# Fitting a nanobody to the loops and strands of a Rieske domain

Much of the polar chemistry at this site belongs to the main chain, exposed along loops and strand edges between methionine, leucine, histidine and tryptophan side chains. A binder has to displace water from those backbone groups and offer hydrogen bonds in return, while also covering an uneven, partly greasy surface. The target is a Rieske domain-containing protein from Hyphomicrobiaceae, and the binder is a nanobody.

Target sequence: MGLDDNETAENWTVVATVPDVPINGLQEVHFGRHVILLVNFENEIRAFQGLCPHQLARLGEGMLVDDMIQCPRHLARFSLADGSCSGGWQLAPLRRYEVQIEDGNILLKDPLVALE

Starting nanobody: QVQLVESGGGSVQAGGSLRLSCAASGKTFNIKQMGWFRQAPGKEREGVAALNTGDGTTYYADSVKGRFTVSLDNAKNTVYLQMNSLKPEDTALYYCAAIAPVNSPNRANLGKEYWGQGTQVTVSA

Structure prediction before any mutation:
Amino acid sequence: MGLDDNETAENWTVVATVPDVPINGLQEVHFGRHVILLVNFENEIRAFQGLCPHQLARLGEGMLVDDMIQCPRHLARFSLADGSCSGGWQLAPLRRYEVQIEDGNILLKDPLVALE
Amino acid sequence: QVQLVESGGGSVQAGGSLRLSCAASGKTFNIKQMGWFRQAPGKEREGVAALNTGDGTTYYADSVKGRFTVSLDNAKNTVYLQMNSLKPEDTALYYCAAIAPVNSPNRANLGKEYWGQGTQVTVSA
Repeated sequence: MGLDDNETAENWTVVATVPDVPINGLQEVHFGRHVILLVNFENEIRAFQGLCPHQLARLGEGMLVDDMIQCPRHLARFSLADGSCSGGWQLAPLRRYEVQIEDGNILLKDPLVALE
Repeated sequence: QVQLVESGGGSVQAGGSLRLSCAASGKTFNIKQMGWFRQAPGKEREGVAALNTGDGTTYYADSVKGRFTVSLDNAKNTVYLQMNSLKPEDTALYYCAAIAPVNSPNRANLGKEYWGQGTQVTVSA
């Protein structure tokens, strides 16, 4: 019974509620030291790294242009499908994270694990 | 709706300068970002310079830093690209782009990207 809890286990932590991220909304949340962007596109909530790979602009201050996240600083766009950068800037793809919805809450896995 | 018209392209010898202009018309008061892209034959379009219209911050591709300057004249709704110390590698069709919100008064952050038709810059050795 006295085993230490320092083993890595999959936990799910509430980071926002669904109303916090309306359709076509961008919502920045903080998860430990991570800045995370929640995006609601076509009633599906997705999670990405919330800082642009170039100069760490806050993507939550950007816009959704078609099916892409538009960085607020340099006209870079990142695909909602795979996080890849387009529009002529050579930036690393955004990391993506698994999301679960439970009882109107948005949950992220703890510790975070970037999707491939 | 926003329309963008570029001008100021032309031919120059290496080491020369050109100033490109991009005049925005239509519903321009909500433009949040403007910038310049270029596409050389056989290459993908690449970002050159960008400007945030709210706080005036600018961004440049590494290949043009120190040589190109982007600026905005709000009274004329016109963004400029001053290109100095031009190199043959700068030869390309230069496009102006702008981003403005569409339908996002509250929590939705929808935007639209507008493009000009481009202006040619040719730099001879």

Numbering runs sequentially along each chain and follows no antibody scheme. All structures and outcomes here are computed, with each effect drawn from comparing predicted complexes and nothing measured.

At the start, the binder's Gln33, Phe37, Ala50, Asn52 and Tyr59 surround the target loop from Cys71 to Leu75. CDR3 lies along the target strand carrying Met63 and Leu64.

## Round 1: asparagine 109 to tyrosine, glycine 111 to tyrosine, glutamate 113 to aspartate

The binder is predicted to be far looser than the running best, here the starting design. Its Asn109 and Gly111 originally form backbone hydrogen bonds with target Leu64, and its Glu113 makes a salt bridge to target Arg77. The variant cannot be placed reliably, so crowding of the strand by the new rings is only a guess.

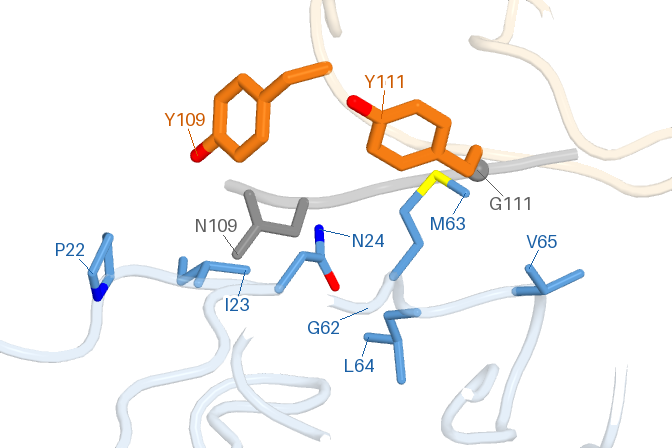
Asparagine 109 to tyrosine and glycine 111 to tyrosine are laid onto the starting pose near target Met63 and Leu64, with old side chains gray, new ones orange and target residues blue. Each close-up shows one of several predicted models, with close polar atoms joined by dashes; some don't hold up in repeat predictions, and the text doesn't count them.

## Round 2: lysine 32 to arginine, isoleucine 99 to valine

Predicted affinity roughly matches the running best, which stays in place. Arginine rests against target Met63 as lysine does. Valine, though a carbon smaller than isoleucine, still reaches target Met63, Gln70 and Leu75.

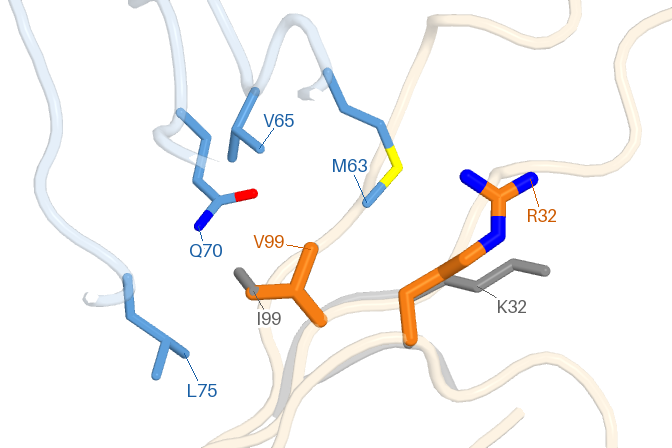
Lysine 32 to arginine and isoleucine 99 to valine appear with target Met63, Gln70 and Leu75.

## Round 3: threonine 57 to serine, alanine 108 to valine

The variant's predicted affinity increases, and it becomes the running best. In CDR2, Thr57 only grazes target Arg73, whereas serine hydrogen-bonds to target His74 through both backbone and side chain. In CDR3, Ala108 has no lasting partner, while the larger valine covers target Pro22, Asn24 and Gly25. Binder Gln33 also gains a hydrogen bond to target Gln70. Better polar pairing, more buried surface or both could account for the gain.

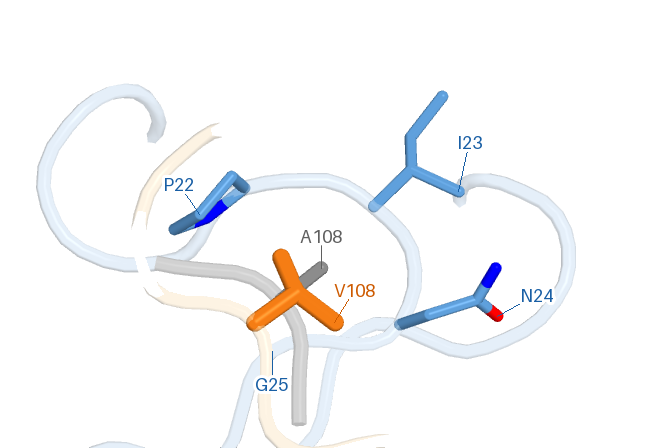
Alanine 108 to valine is shown beside target Pro22, Asn24 and Gly25.

## Round 4: alanine 50 to serine, tyrosine 59 to histidine

One would expect this variant to bind more weakly than the running best, and it is dropped. Serine keeps alanine's contacts with target His74 and Leu75 but brings a hydroxyl next to leucine, which may be costly to bury. Histidine gains a hydrogen bond to target Gln55 and gives up tyrosine's packing against target His54. Nearby, binder Ser57 loses its backbone bond to target His74.

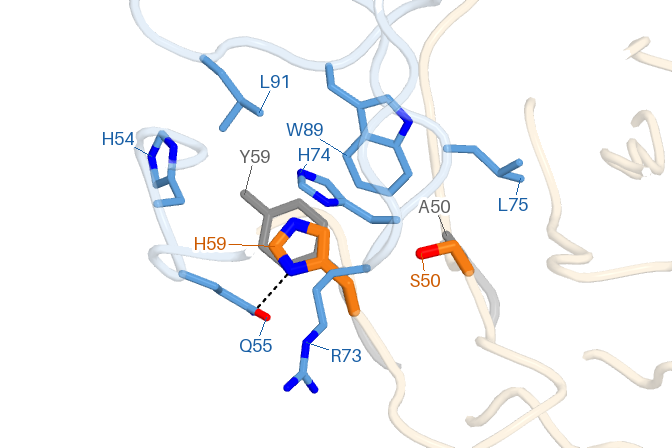
Alanine 50 to serine and tyrosine 59 to histidine appear with target His54, Gln55, His74 and Leu75.

## Round 5: proline 101 to glycine, leucine 110 to proline, lysine 112 to arginine

The modelled binder is far looser than the running best and is set aside. Binder Pro101 lies against target Met63, and binder Leu110 against target Asn24 and Leu64, but their replacements hardly reach the surface. Position 112 skims target Val65 either way. Lost nonpolar packing is a plausible cause, and moving a proline may also reshape CDR3.

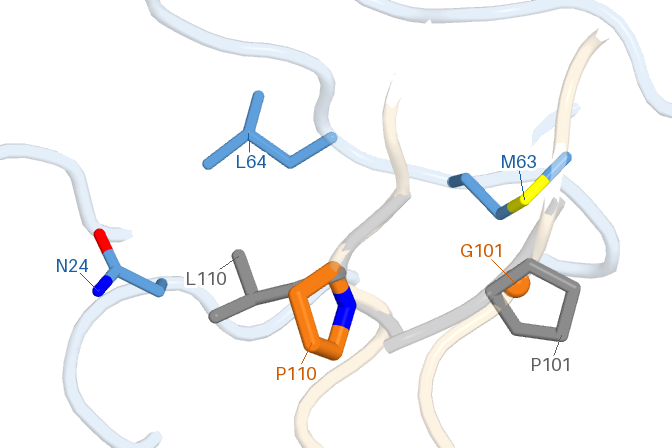
Proline 101 to glycine and leucine 110 to proline are drawn with target Asn24, Met63 and Leu64.

## Round 6: asparagine 30 to serine, asparagine 106 to proline, asparagine 109 to arginine

Computed affinity increases relative to the running best, and all three replacements carry forward. Binder Arg109 keeps the backbone pairing with target Leu64 and the contact with Met63. It also reaches the target backbone at Gly60 and Gly62 and lies against Glu61, a setting that suits a long, positively charged hydrogen-bond donor. Neither Ser30 nor Pro106 of the binder holds a contact. Arginine is thus the visible explanation, although proline might help by stiffening the loop.

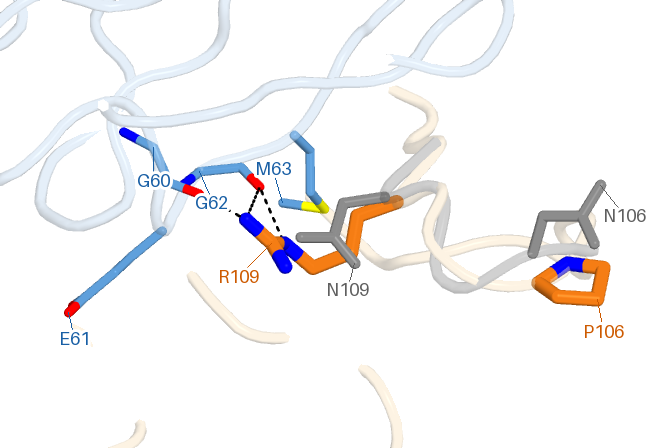
Asparagine 109 to arginine and asparagine 106 to proline appear with target Gly60 through Met63.

## Round 7: phenylalanine 29 to serine, isoleucine 99 to valine, asparagine 103 to serine

The variant's predicted affinity is about maintained, so the running best stands. Binder positions 29 and 103 make no persistent contact before or after, and Val99 preserves the packing against target Met63, Gln70 and Leu75.

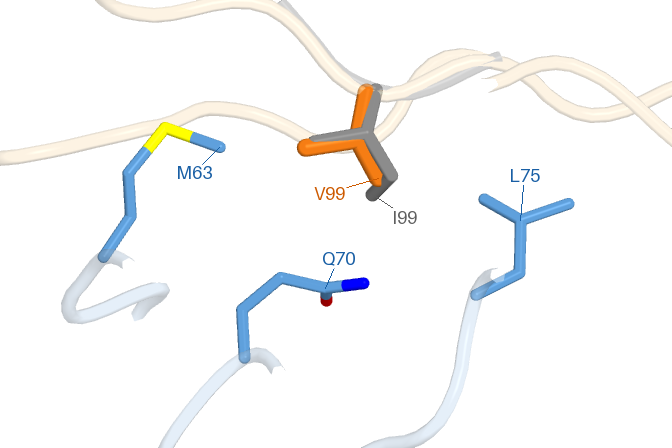
Isoleucine 99 to valine is shown with target Met63, Gln70 and Leu75.

## Round 8: phenylalanine 29 to serine, glutamine 33 to valine, isoleucine 99 to valine

One would expect weaker binding than from the running best, and the variant is not kept. Gln33 in CDR1 hydrogen-bonds to target Gln70 and to the target backbone at Cys71, Pro72 and Leu75. Valine still touches target Pro72 and Leu75 but has no amide to donate or accept those bonds. Since round 7 tolerates the other replacements, this loss is the likely cause.

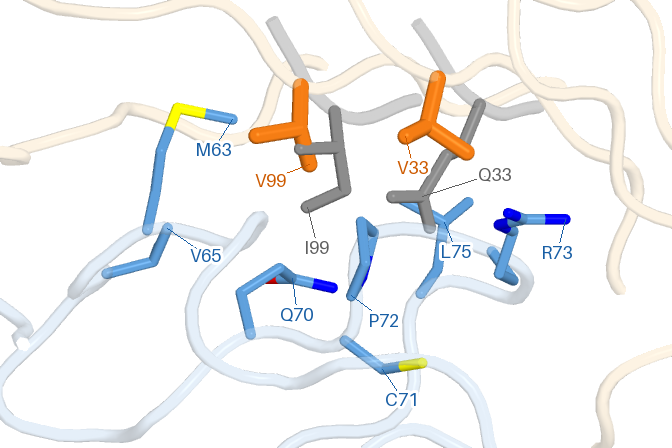
Glutamine 33 to valine and isoleucine 99 to valine appear with target Gln70, Cys71, Pro72 and Leu75.

## Round 9: proline 105 to asparagine, valine 108 to alanine, arginine 109 to asparagine

The binder is predicted to be looser than the running best, which remains. Alanine keeps target Asn24 but no longer reaches Pro22. Binder Asn109 trades arginine's bonds to target Gly60 and Gly62 for bonds to the target backbone at Asn24 and Leu26, while position 105 stays out of contact. This fits a benefit from valine, arginine or both, without separating them.

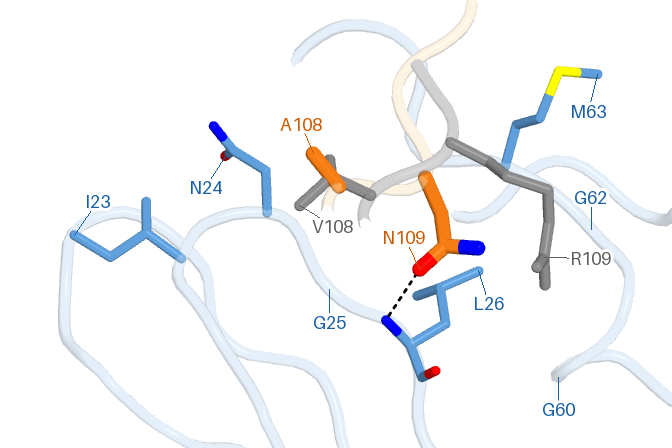
Valine 108 to alanine and arginine 109 to asparagine are drawn with target Asn24, Leu26, Gly60 and Gly62.

## Round 10: alanine 50 to isoleucine, tyrosine 59 to threonine, proline 101 to phenylalanine

Predicted affinity falls far below the running best, and the variant is discarded. Isoleucine adds contact with target Trp89 and phenylalanine settles on target Met63, but threonine cannot reach target His54. Binder Gln33 and Asn52 lose their bonds to the target backbone at Leu75 and Arg73, respectively. Bulk at position 50 may be prying that loop away from its polar partners.

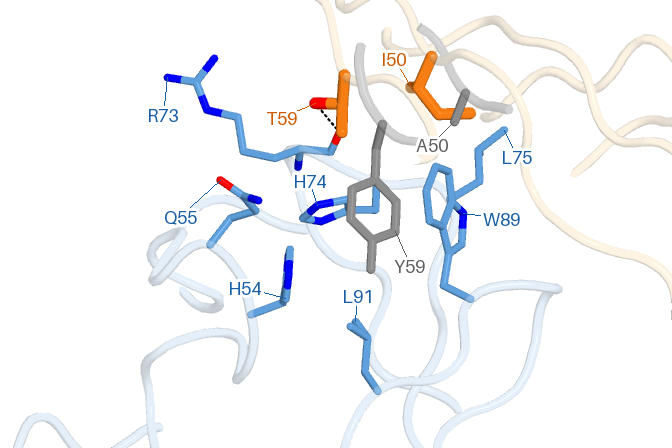
Alanine 50 to isoleucine and tyrosine 59 to threonine appear with target His54, His74, Leu75 and Trp89.

## Round 11: tyrosine 59 to phenylalanine, isoleucine 99 to proline, glycine 111 to valine

The variant's computed affinity decreases sharply, and nothing carries forward. Phenylalanine retains tyrosine's contacts and adds target Leu91, so suspicion falls on CDR3. There, Pro99 loses target Met63 and Gln70, and Val111 leans on target Met63 and Val65 in place of glycine's backbone bond to Leu64. A side chain here may hold the two main chains apart.

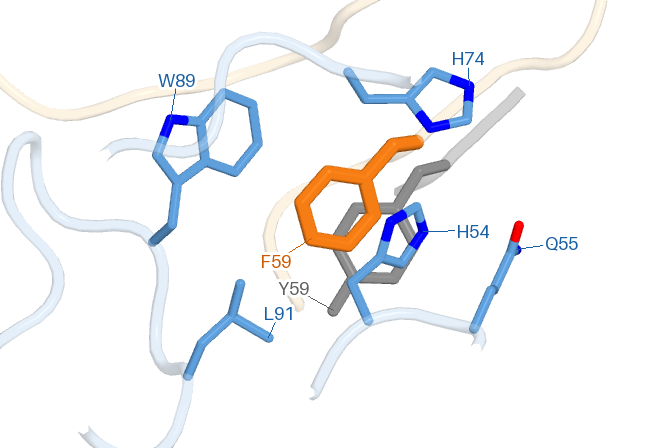
Tyrosine 59 to phenylalanine is shown among target His54, His74, Trp89 and Leu91.

## Round 12: glycine 35 to isoleucine, glycine 111 to methionine

One would expect this variant to bind far more weakly than the running best, so it is dropped. Beforehand, binder Gly35 just brushes target Leu75 and binder Gly111 pairs with target Leu64. Afterwards there is no dependable complex to inspect, and either position could lack room for a side chain.

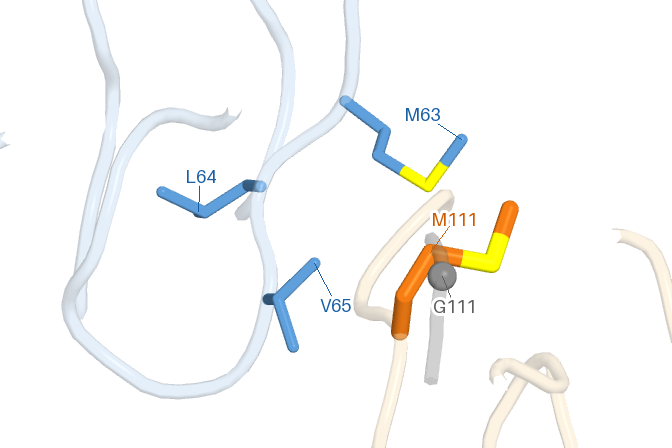
Glycine 111 to methionine is drawn beside target Met63, Leu64 and Val65.

## Round 13: alanine 50 to leucine, alanine 97 to tryptophan, arginine 107 to asparagine

The modelled binder is far looser than the running best and is not retained. Leucine keeps target His74 and Leu75, and tryptophan reaches target Gln70. Binder position 107 shifts its hydrogen bond from the backbone of target Pro19 to that of Asp20. Meanwhile binder Gln33 loses its hold on target Arg73 and Leu75, suggesting that the enlarged side chains disturb the fit around this loop.

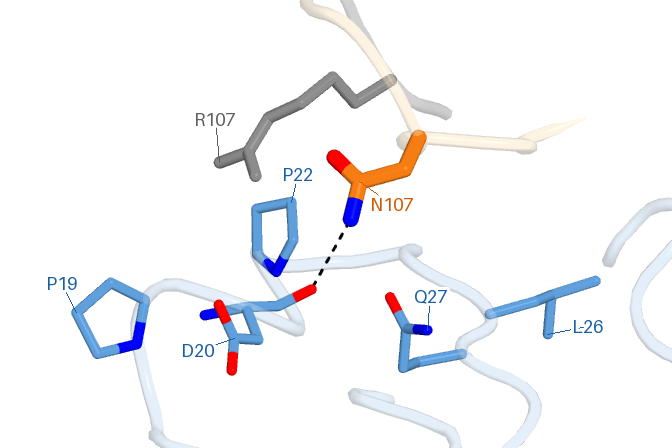
Arginine 107 to asparagine appears with target Pro19, Asp20 and Pro22.

## Round 14: glutamine 33 to valine, isoleucine 99 to valine

Predicted affinity decreases relative to the running best, which stays. Binder Val99 keeps isoleucine's contacts, but Val33 is left touching only target Leu75. Binder Asn52 and Ser57 also lose bonds to target Arg73 and His74, so the glutamine may help seat the loop for its neighbours.

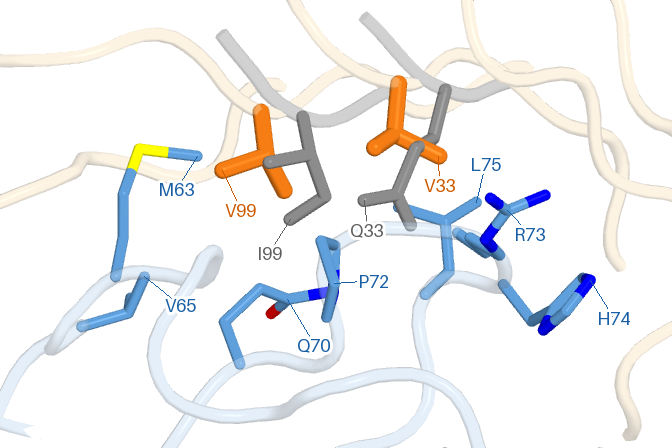
Glutamine 33 to valine and isoleucine 99 to valine are shown with target Gln70 and Pro72 through Leu75.

## Round 15: isoleucine 99 to leucine, arginine 109 to asparagine, glycine 111 to isoleucine

The variant's predicted affinity drops steeply, and it is set aside. All three original residues engage the target strand at Met63 or Leu64, but the new pose is too uncertain to explain the loss. Every variant lacking binder Gly111 fares far worse, though always in company with other replacements.

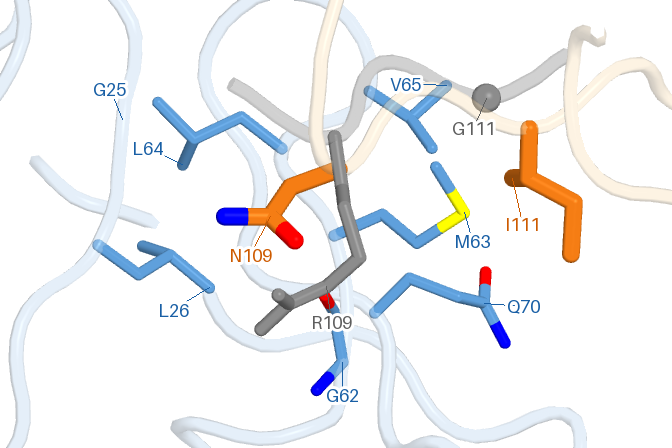
Arginine 109 to asparagine and glycine 111 to isoleucine appear with target Gly62 through Val65.

## Round 16: phenylalanine 29 to serine, isoleucine 99 to valine

One would expect this variant to bind about as tightly as the running best, which is retained. Binder position 29 stays off the interface, and valine again meets target Met63, Gln70 and Leu75. Round 8 differs only by glutamine 33 to valine, which ties its loss to that replacement.

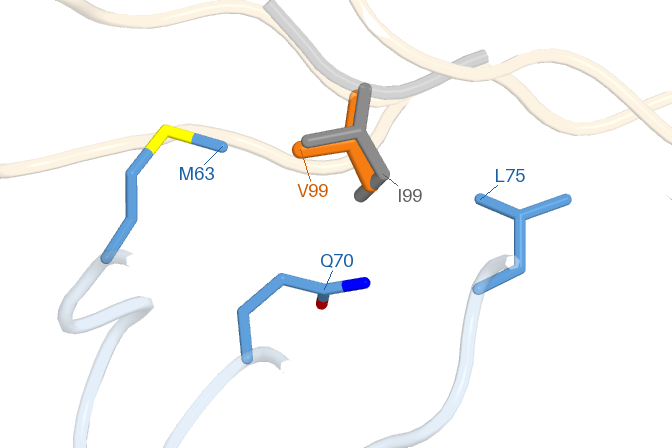
Isoleucine 99 to valine is drawn against target Met63, Gln70 and Leu75.

## Round 17: isoleucine 99 to valine, asparagine 103 to serine

The binder is predicted to be on par with the running best and does not displace it. Valine covers the same target residues as isoleucine, and neither side chain at binder position 103 finds a stable partner.

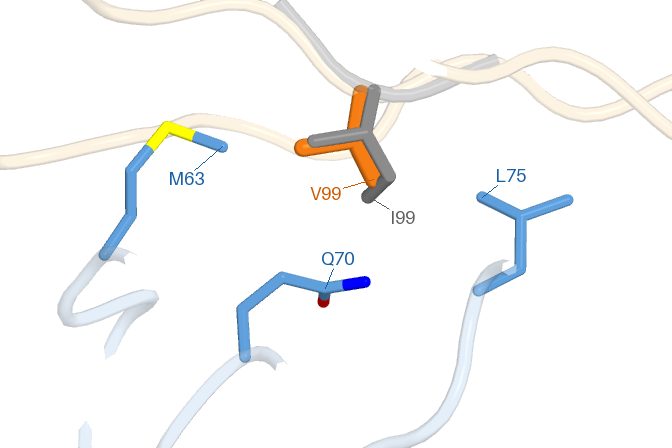
Isoleucine 99 to valine appears beside target Met63, Gln70 and Leu75.

## The resulting design

The overall best comes from round 6 and is predicted to bind far better than the start, with a confidently modelled interface. It carries asparagine 30 to serine, threonine 57 to serine, asparagine 106 to proline, alanine 108 to valine and asparagine 109 to arginine.

Final nanobody: QVQLVESGGGSVQAGGSLRLSCAASGKTFSIKQMGWFRQAPGKEREGVAALNTGDGSTYYADSVKGRFTVSLDNAKNTVYLQMNSLKPEDTALYYCAAIAPVNSPPRVRLGKEYWGQGTQVTVSA

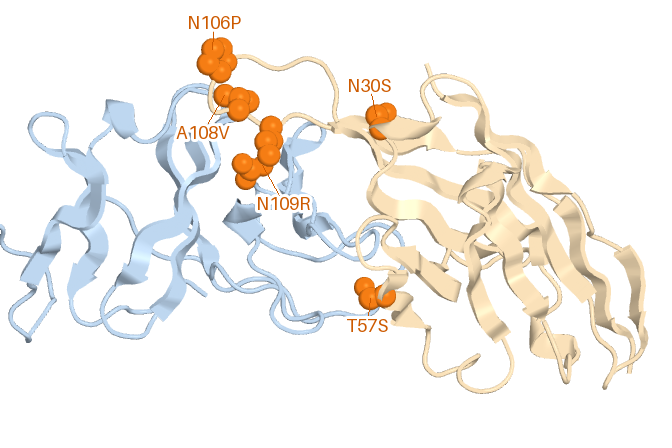
The whole complex shows the target in pale blue and the binder in pale orange, with side chains that differ from the start as orange spheres.

## What this target wants

Around the target loop from Cys71 to Leu75, the predictions favor close polar pairing. The clearest case is the amide of binder Gln33, supported by Asn52 and Ser57. They also lean toward a small, nonpolar alanine at binder position 50 and an aromatic ring at 59 that reaches target His54, though neither is tested alone.

Along the target strand at Met63 and Leu64, they favor a CDR3 with valine at 108, arginine at 109, leucine at 110 and glycine at 111, combining nonpolar packing with hydrogen bonds to the target backbone. Binder position 99 accepts isoleucine or valine, and positions 29 and 103 tolerate serine.

The predictions argue against removing the binder's amide at 33, adding a side chain at 111, enlarging 35, 50 or 97, or placing proline at 99 or 110. Only the first of these is isolated, but across the rounds, new packing does not make up for the loss of hydrogen bonds to this target's backbone.